Target, a copper chaperone from Bacteroidota (possibly a single domain of it): MNTQATLPATERFRFTTTGITCGGCANSVRTILGRLPGVLHVQVDVAGHSAEVEVERGSITREELAAALKPSGYALIPANA

Starting design, a minibinder of 78 residues: PDLDKLKKFGEEHFGDDADIFFDWIFGENESEAEENIEDHADDPEKSANNFIIIFGDSVDDPEEARRKFIDLLKDIKS

Predicted starting complex, target first:
Amino acid sequence: MNTQATLPATERFRFTTTGITCGGCANSVRTILGRLPGVLHVQVDVAGHSAEVEVERGSITREELAAALKPSGYALIPANA
Amino acid sequence: PDLDKLKKFGEEHFGDDADIFFDWIFGENESEAEENIEDHADDPEKSANNFIIIFGDSVDDPEEARRKFIDLLKDIKS
């Protein structure tokens, strides 16, 4: 992937997940994050312990995404923070 | 595992918003619904906490809905 000289309209945030061990847990994470403003797409990889969230640029931060899941007991650790 | 009870619960408390609840509790496939329901029923208090986080503003009486939801999960688990 080359250096980005322009800002795309969306950003993709990658996370390592903790506490997501099953399909039901993944459904909860997708639903919680998908309802947040500016979130366009959520993929959760249970086996890989990872998630990728696509958002509108400037709409929500990595920290806000992680904070939304804290009450549920799931942790998102930013892969590039 | 009693999908009809969960469908009635969702319709009773959500009306037009029930689709989001069904996606959350059943998953996207009805063939996977029992496994997803069992995953939720394995930890009913955690599932009820998530229910309130996602849907608490969407229901008329969130504490009543939480209690009924926990009772349904325990009934399914038994």

The site is mostly helical. It takes in target residues from Gly23 to Arg35 and from Ala68 to Ser72, with Cys22 and Tyr74 in adjoining loops. The binder meets it with helices 2, 3 and 4.

Every structure and outcome here is a model's prediction, not an experimental result. Each step makes replacements in the template, the best binder so far, and is judged against it.

## Step 1: positions 23, 53 and 54

The replacements are Asp23Ser, Ile53Leu and Ile54Val. Binder Asp23 grazes target Asn27, and Ile53 rests on target Pro71 and Ser72. Ile54 lies against target Thr31, Ile32 and Arg35, its backbone hydrogen-bonded to that arginine.

The variant's predicted affinity probably sinks below the template's, so the template stays. No reliable bound structure emerges. Even conservative changes to the isoleucines may spoil their fit, though neither is tested alone.

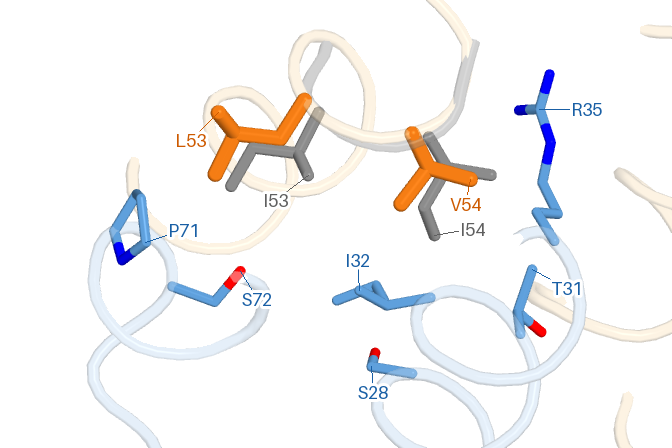
Ile54Val and Ile53Leu, with old side chains in gray, new ones in orange, and target residues including Thr31, Ile32, Arg35 and Pro71 in blue. Here and below, any dashes link polar atoms that lie close in one sampled model; some don't hold up in repeat predictions, and the text doesn't count them.

## Step 2: positions 46, 49 and 54

Lys46Glu and Asn49Gln accompany Ile54Val. Binder Lys46 leans on target Tyr74, Asn49 hydrogen-bonds to the backbone of target Pro71, and Ile54 covers the patch around target Ile32.

I'd call this set a predicted loser for binding, and it is dropped. The binder cannot be placed with confidence. Both losses so far share the smaller valine, but the charge reversal at 46 could also matter.

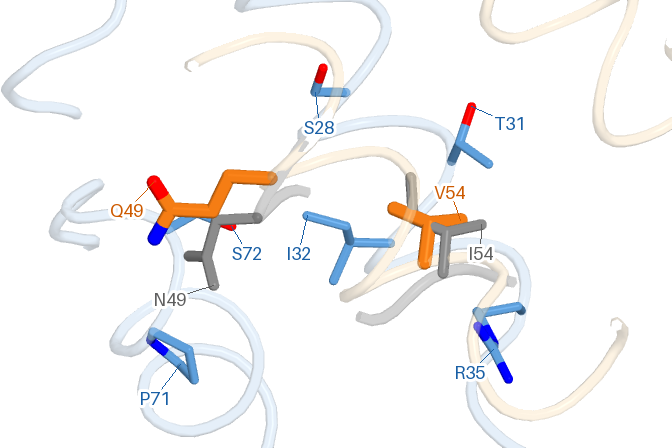
Ile54Val and Asn49Gln beside target Thr31, Ile32, Arg35, Pro71 and Ser72.

## Step 3: positions 50, 54 and 58

Asn50Asp, Ile54Phe and Ser58Tyr all fall in helix 4. Binder Asn50 hydrogen-bonds to target Ser72, Ile54 meets target Thr31, Ile32 and Arg35, and Ser58 just reaches that arginine.

In silico, the trio should lower affinity, and the template stands. The bound arrangement is uncertain. Two new aromatic rings may crowd the surface near target Arg35.

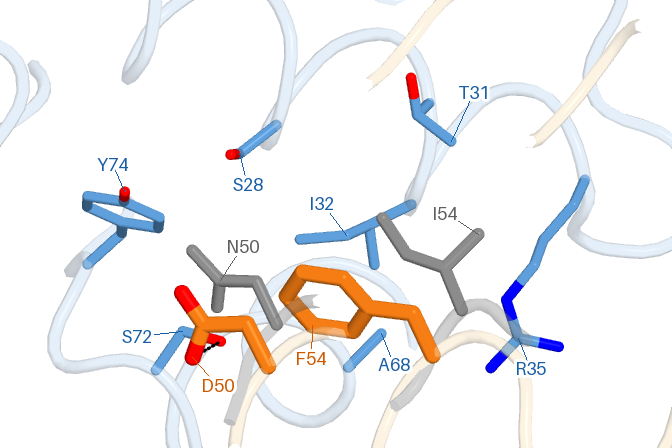
Ile54Phe and Asn50Asp with target Thr31, Ile32, Arg35, Ser72 and Tyr74.

## Step 4: positions 40, 50 and 53

Here Asn50Asp comes with His40Phe and Ile53Tyr. Binder His40 sits over target Gly24, Asn50 bonds to target Ser72, and Ile53 touches target Pro71 and Ser72.

When these enter the template, predicted binding improves, and all three are carried forward. Phe40 still covers target Gly24, and Asp50 hydrogen-bonds to target Ser72 and Tyr74. Tyr53 spans target Ile32 and Pro71 and bonds to the backbone of target Ala68. Binder Lys46 trades its packing against target Tyr74 for a bond to the target Ser72 backbone.

Tyrosine plausibly suits a nonpolar patch edged by exposed backbone, and aspartate is a good acceptor for hydroxyl groups, but the credit cannot be divided.

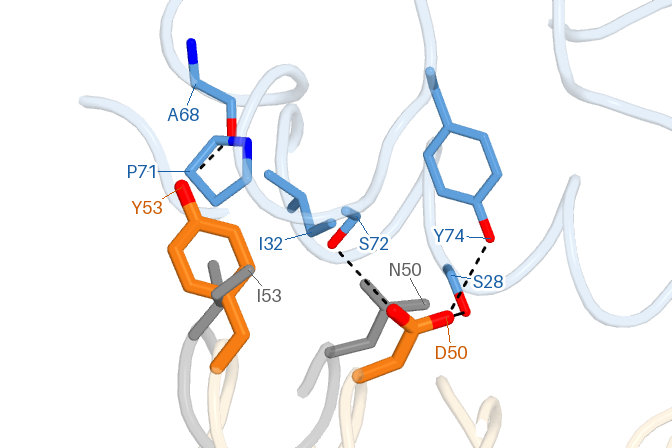
Ile53Tyr and Asn50Asp among target Ile32, Ala68, Pro71, Ser72 and Tyr74.

## Step 5: positions 26, 36 and 53

The replacements are Phe26Leu, Asn36Ser and Tyr53His. Binder Phe26 skims target Asn27, and Asn36 skims target Gly23 and Asn27. Tyr53 links target Ile32, Pro71 and Ala68.

In the model, the variant looks like neither a better nor a worse binder, so the template is kept. His53 retains tyrosine's partners and adds a hydrogen bond to target Ser72, while Ser36 bonds to target Asn27. Leu26 loses contact, and binder Asp39 lets go of target Cys22 and Gly24. Gains and losses may cancel, with another polar ring standing in at 53.

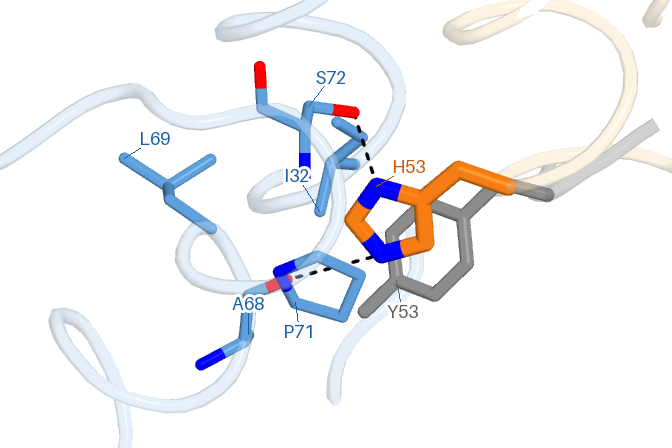
Tyr53His with target Ile32, Ala68, Pro71 and Ser72.

## Step 6: positions 24, 40 and 53

Trp24Phe, Phe40Met and Tyr53Ser come together. Binder Trp24 lies along target Asn27, Ser28 and Thr31, hydrogen-bonding to the serine and, through its backbone, to the asparagine. Phe40 covers target Gly24, and Tyr53 spans target Ile32 and Pro71.

Computed affinity probably falls below that of the template, which remains. No dependable complex is predicted. Phenylalanine lacks tryptophan's ring NH and serine has little of tyrosine's reach, so lost bonding and packing are plausible causes.

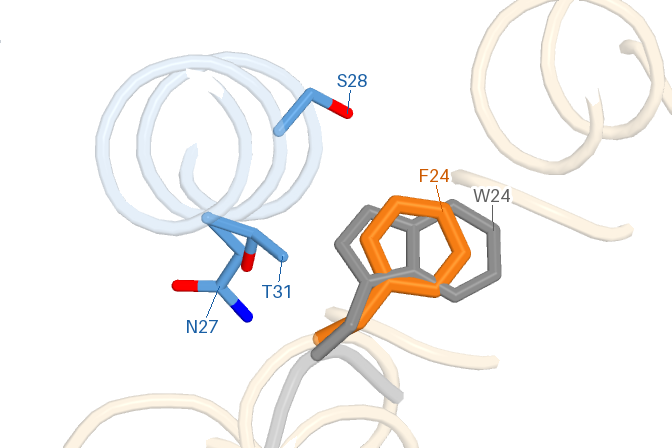
Trp24Phe against target Asn27, Ser28 and Thr31.

## Step 7: positions 27, 39 and 50

This step makes Gly27Asp, Asp39Glu and Asp50Gly. Binder Gly27 brushes target Asn27. Asp39 touches target Cys22 and bonds to the backbone of target Gly23 and Gly24, while Asp50 bonds to target Ser72 and Tyr74.

I'd call the combination a heavy loser for predicted binding, and it is discarded. Its placement is unresolved. Asp39 appears to cap the start of a target helix, where glutamate may be too long. Glycine at 50 removes a bonding side chain and may loosen helix 4.

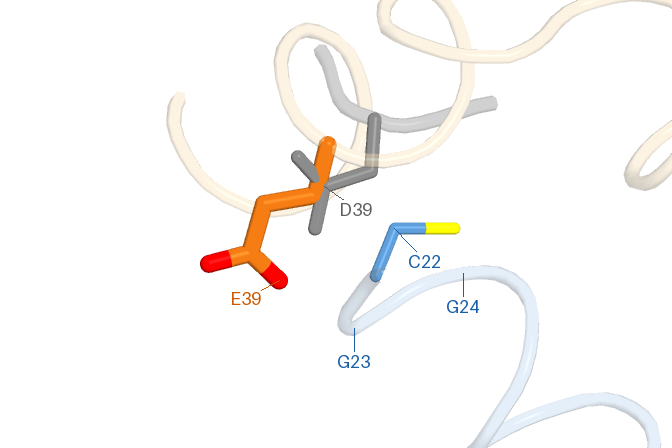
Asp39Glu beside target Cys22, Gly23 and Gly24.

## Step 8: positions 46 and 50

Lys46Ile and Asp50Tyr replace binder residues that both hydrogen-bond to target Ser72 and Tyr74.

In silico, the pair should reduce affinity, leaving the template in place. There is no trustworthy structure to inspect. Isoleucine's side chain cannot hydrogen-bond, and tyrosine may be too bulky for this polar corner.

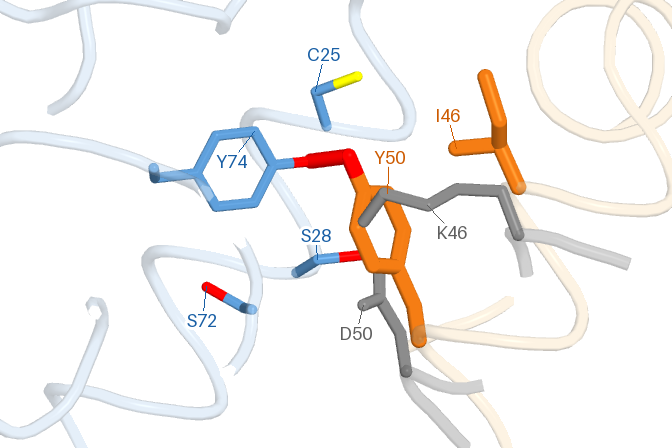
Asp50Tyr and Lys46Ile near target Cys25, Ser28, Ser72 and Tyr74.

## Step 9: positions 14 and 28

Phe14Leu falls in helix 1 and Glu28Pro in the loop after helix 2. Neither old residue keeps contact with the target.

When both are introduced, modelled binding improves, and the variant becomes the template. Pro28 rests against target Arg30, Leu14 stays off the interface, and binder Asp17 gains a salt bridge to target Arg35. Proline may stiffen the loop while offering a surface to the arginine's long side chain, although Leu14 could contribute indirectly.

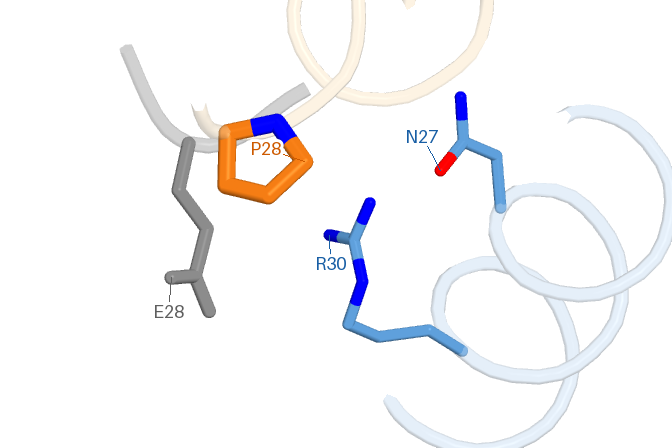
Glu28Pro with target Asn27 and Arg30.

## Step 10: positions 24, 46 and 55

The replacements are Trp24His, Lys46Leu and Phe55Ser. Binder Trp24 covers target Asn27, Ser28 and Thr31, Lys46 bonds to target Ser72 and Tyr74, and Phe55 lightly touches target Thr31 and Arg35.

The variant looks like a far worse binder in the prediction and is set aside. No clear binding mode appears. As in step 6, a smaller ring at 24 accompanies a loss, but removing lysine's amine or phenylalanine's bulk may also hurt.

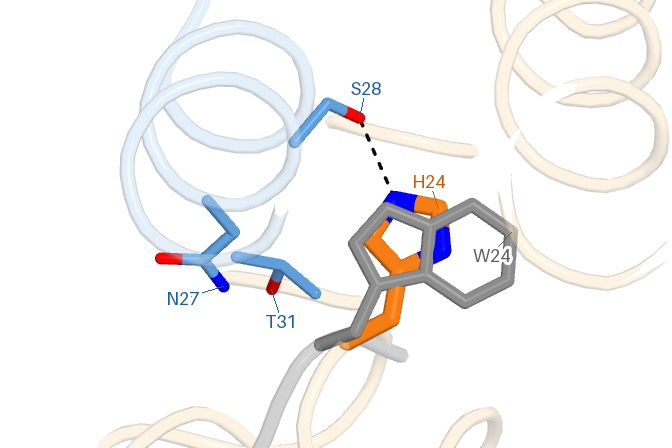
Trp24His against target Asn27, Ser28 and Thr31.

## Step 11: positions 20, 26 and 55

Ile20Asp, Phe26Gln and Phe55His make nonpolar positions polar. Binder Ile20 leans on target Arg35, Phe26 grazes target Asn27, and Phe55 grazes target Thr31 and Arg35.

Expected affinity probably drops below the template's, so nothing is kept. Gln26 still skims target Asn27, but Asp20 and His55 leave the interface, and binder Asp17 loses its salt bridge. New contacts from binder Lys46 and Asp50 apparently do not compensate. Target Arg35 may need some nonpolar support beside its charged partner.

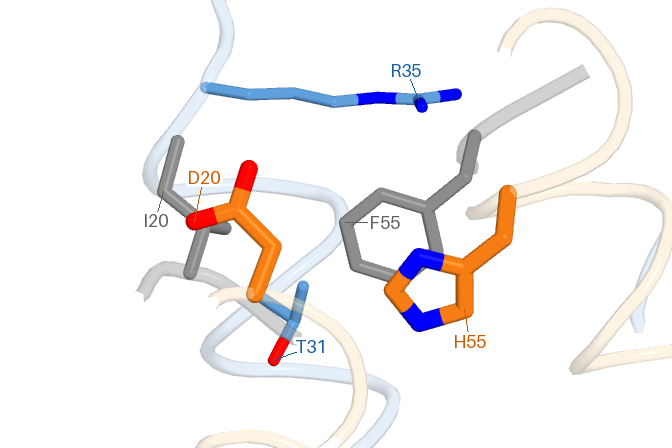
Ile20Asp and Phe55His near target Thr31 and Arg35.

## Step 12: positions 23, 46 and 53

Next come Asp23Trp, Lys46Thr and Tyr53Val. Binder Asp23 just reaches target Asn27 and Arg30, Lys46 bonds to target Ser72 and Tyr74, and Tyr53 sits among target Ile32, Ala68 and Pro71.

I'd call these a loser for modelled binding, and the template holds. Trp23 finds target Thr31, but Thr46 only brushes target Cys25 and Tyr74, and Val53 contacts just target Pro71 and Ser72. Binder Asp17 and Pro28 lose their arginine partners. The shorter side chains at 46 and 53 probably lack the necessary reach.

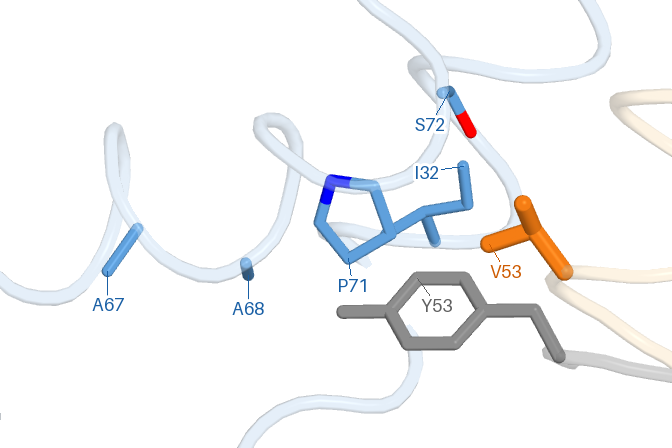
Tyr53Val with target Ile32, Ala68, Pro71 and Ser72.

## Step 13: positions 3 and 22

Leu3Lys in helix 1 and Phe22Leu in helix 2 replace residues with no lasting hold on the target.

In silico, they should not appreciably alter affinity, and neither is adopted here. The new residues also stay clear of the target. Binder Ile20 loses its contact with target Arg35, and Ile54 its backbone bond to it, which suggests that those interactions are dispensable.

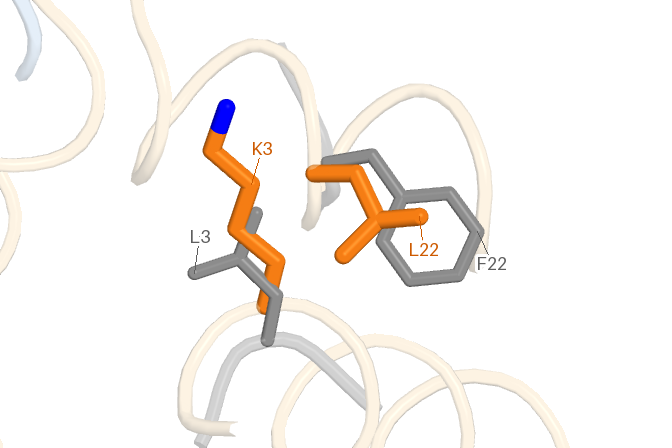
Leu3Lys and Phe22Leu, with no target residue near enough to draw.

## Step 14: positions 38, 50 and 53

Glu38Asp joins two reversions, Asp50Asn and Tyr53Ile. Binder Glu38 is off the interface, Asp50 bonds to target Ser72, and Tyr53 meets target Ile32, Ala68 and Pro71.

When these go into the template, predicted binding declines, so they are dropped. Asp38 makes no contact, and Asn50 keeps the serine bond. Ile53 touches target Ile32, Pro71 and Ser72 but not Ala68, and binder Lys46 loses its hydrogen bonds to the target. Asp50's charge may normally position that lysine, one helical turn away.

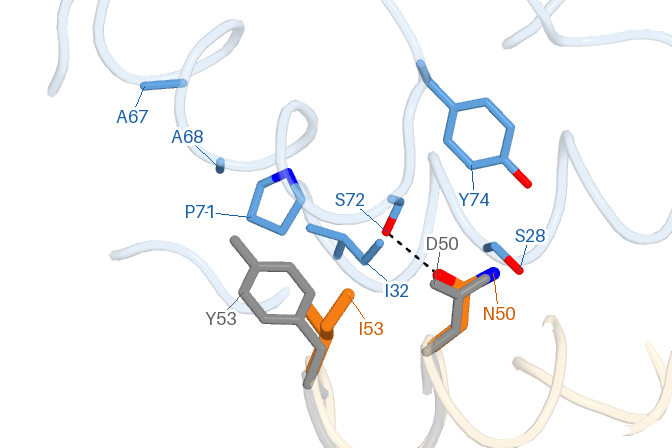
Tyr53Ile and Asp50Asn among target Ile32, Ala68, Pro71, Ser72 and Tyr74.

## Step 15: positions 28, 40 and 50

Pro28Glu, Phe40His and Asp50Asn restore starting residues. In the template, these positions contact target Arg30, Gly24 and Ser72, respectively.

The modelled variant looks like a worse binder than the template, which stays. His40 and Asn50 keep their partners, but Glu28 leaves target Arg30. Binder Lys46 again loses its bonds to target Ser72 and Tyr74. Asp50Asn is the only replacement shared with step 14, supporting the idea that aspartate orients the lysine.

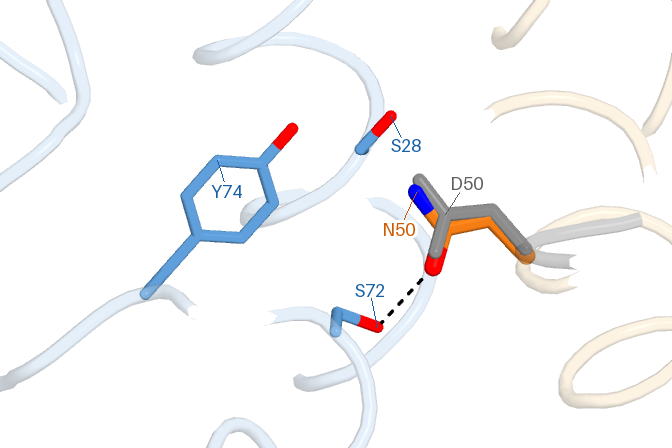
Asp50Asn with target Ser28, Ser72 and Tyr74.

## Step 16: positions 6, 42 and 76

Leu6Phe, Asp42Asn and Ile76Val lie in helices 1, 3 and 5. None of the old residues touches the target consistently.

The variant's predicted affinity probably rises above the template's, and all three are carried forward. The new residues make no stable contact either, so the interface does not explain the gain. A change in the binder's own packing is possible.

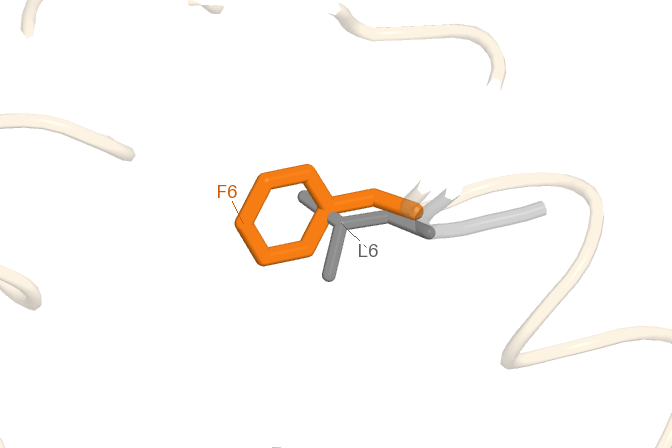
Leu6Phe, with no target residue within drawing range.

## Step 17: positions 22, 35 and 60

Phe22Leu returns, with Glu35Ser in helix 3 and Asp60Lys in a loop. All three old residues are off the interface.

I'd call this set a predicted winner for binding, and it becomes the template. No contact is gained, and binder Ile20 parts from target Arg35, so contacts offer no explanation. Phe22Leu belonged to a neutral pair in step 13, hinting that the reduced negative charge matters, though nothing isolates it.

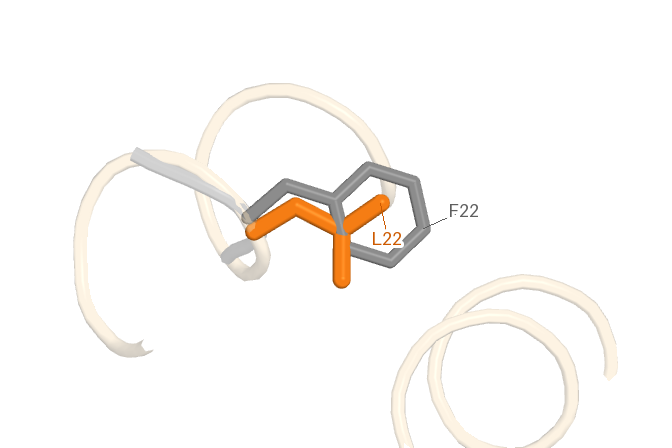
Phe22Leu, too far from the target for any of its residues to appear.

## Step 18: positions 2 and 7

Asp2Ser and Lys7Ile alter the binder's N-terminal loop and helix 1, where neither old residue engages the target.

In silico, the pair should leave affinity about the same, and the template is unchanged. Ser2 and Ile7 remain out of contact. Their distance from the site and the unchanged net charge may account for this.

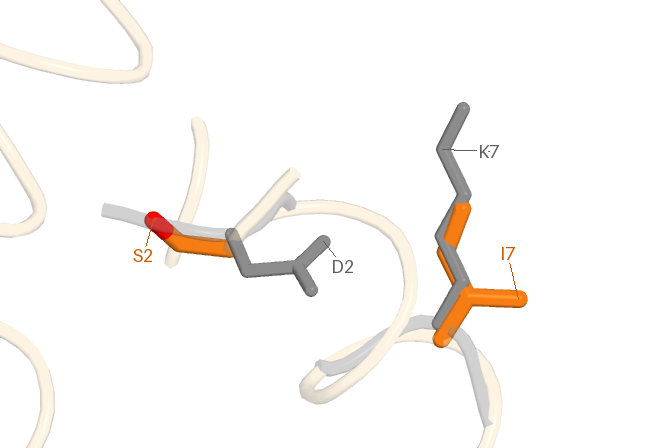
Asp2Ser and Lys7Ile, with no target residue close enough to show.

## Step 19: positions 36, 40 and 50

The replacements are Asn36Gln, Phe40Tyr and Asp50Gln. Binder Asn36 skims target Gly23, Gly24 and Asn27, Phe40 covers target Gly24, and Asp50 bonds to target Ser72.

When they are introduced, predicted binding declines sharply, and the template stands. Gln36 presses on target Gly23, Tyr40 adds a bond to target Asn27, and Gln50 keeps the serine bond. Binder Ile54 and Ser58 gain bonds to target Arg35, but Asp39 loses target Cys22, Gly23 and Gly24.

Larger neighbors may displace Asp39. A partial loss of its contacts was tolerated in step 5, so the fuller loss here, or the missing charge at 50, may be the difference.

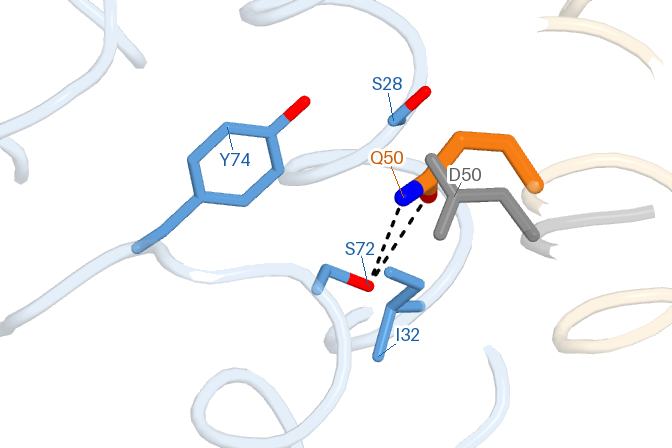
Asp50Gln with target Ser28, Ile32, Ser72 and Tyr74.

## The resulting design

The best design is the template from step 17: PDLDKFKKFGEEHLGDDADIFLDWIFGPNESEAESNIEDFANDPEKSANDFIYIFGDSVKDPEEARRKFIDLLKDVKS

It carries Leu6Phe, Phe14Leu, Phe22Leu, Glu28Pro, Glu35Ser, His40Phe, Asp42Asn, Asn50Asp, Ile53Tyr, Asp60Lys and Ile76Val. It is predicted to bind far better than the starting design, with a confidently modelled interface.

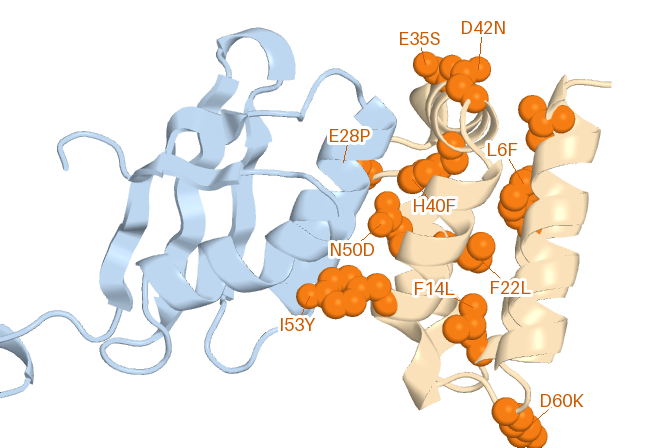
The final complex, with the target in pale blue, the binder in pale orange and side chains that differ from the start as orange spheres.

## What the target wants

Replacements always came in groups, so preferences at single positions are inferences. The predictions favor large rings that also hydrogen-bond: binder Trp24 against target Asn27, Ser28 and Thr31, and Tyr53 among target Ile32, Ala68 and Pro71, where histidine may also serve. Nonpolar cover comes from binder Phe40 over target Gly24, Ile54 over target Thr31 and Ile32, and Pro28 against target Arg30.

They also favor well-placed charges. Binder Asp39 meets the backbone of target Gly23 and Gly24, and the Lys46 and Asp50 pair engages target Ser72 and Tyr74. Binder Asp17 forms a salt bridge with target Arg35, with Phe55 alongside. Positions away from the interface can help too.

The predictions argue against shrinking the side chain at 24 or 54, losing the ring at 53, replacing Lys46 or Asp50, lengthening or crowding Asp39, and making the binder's nonpolar residues near target Arg35 polar. Extra hydrogen bonds elsewhere do not reliably make up for these changes.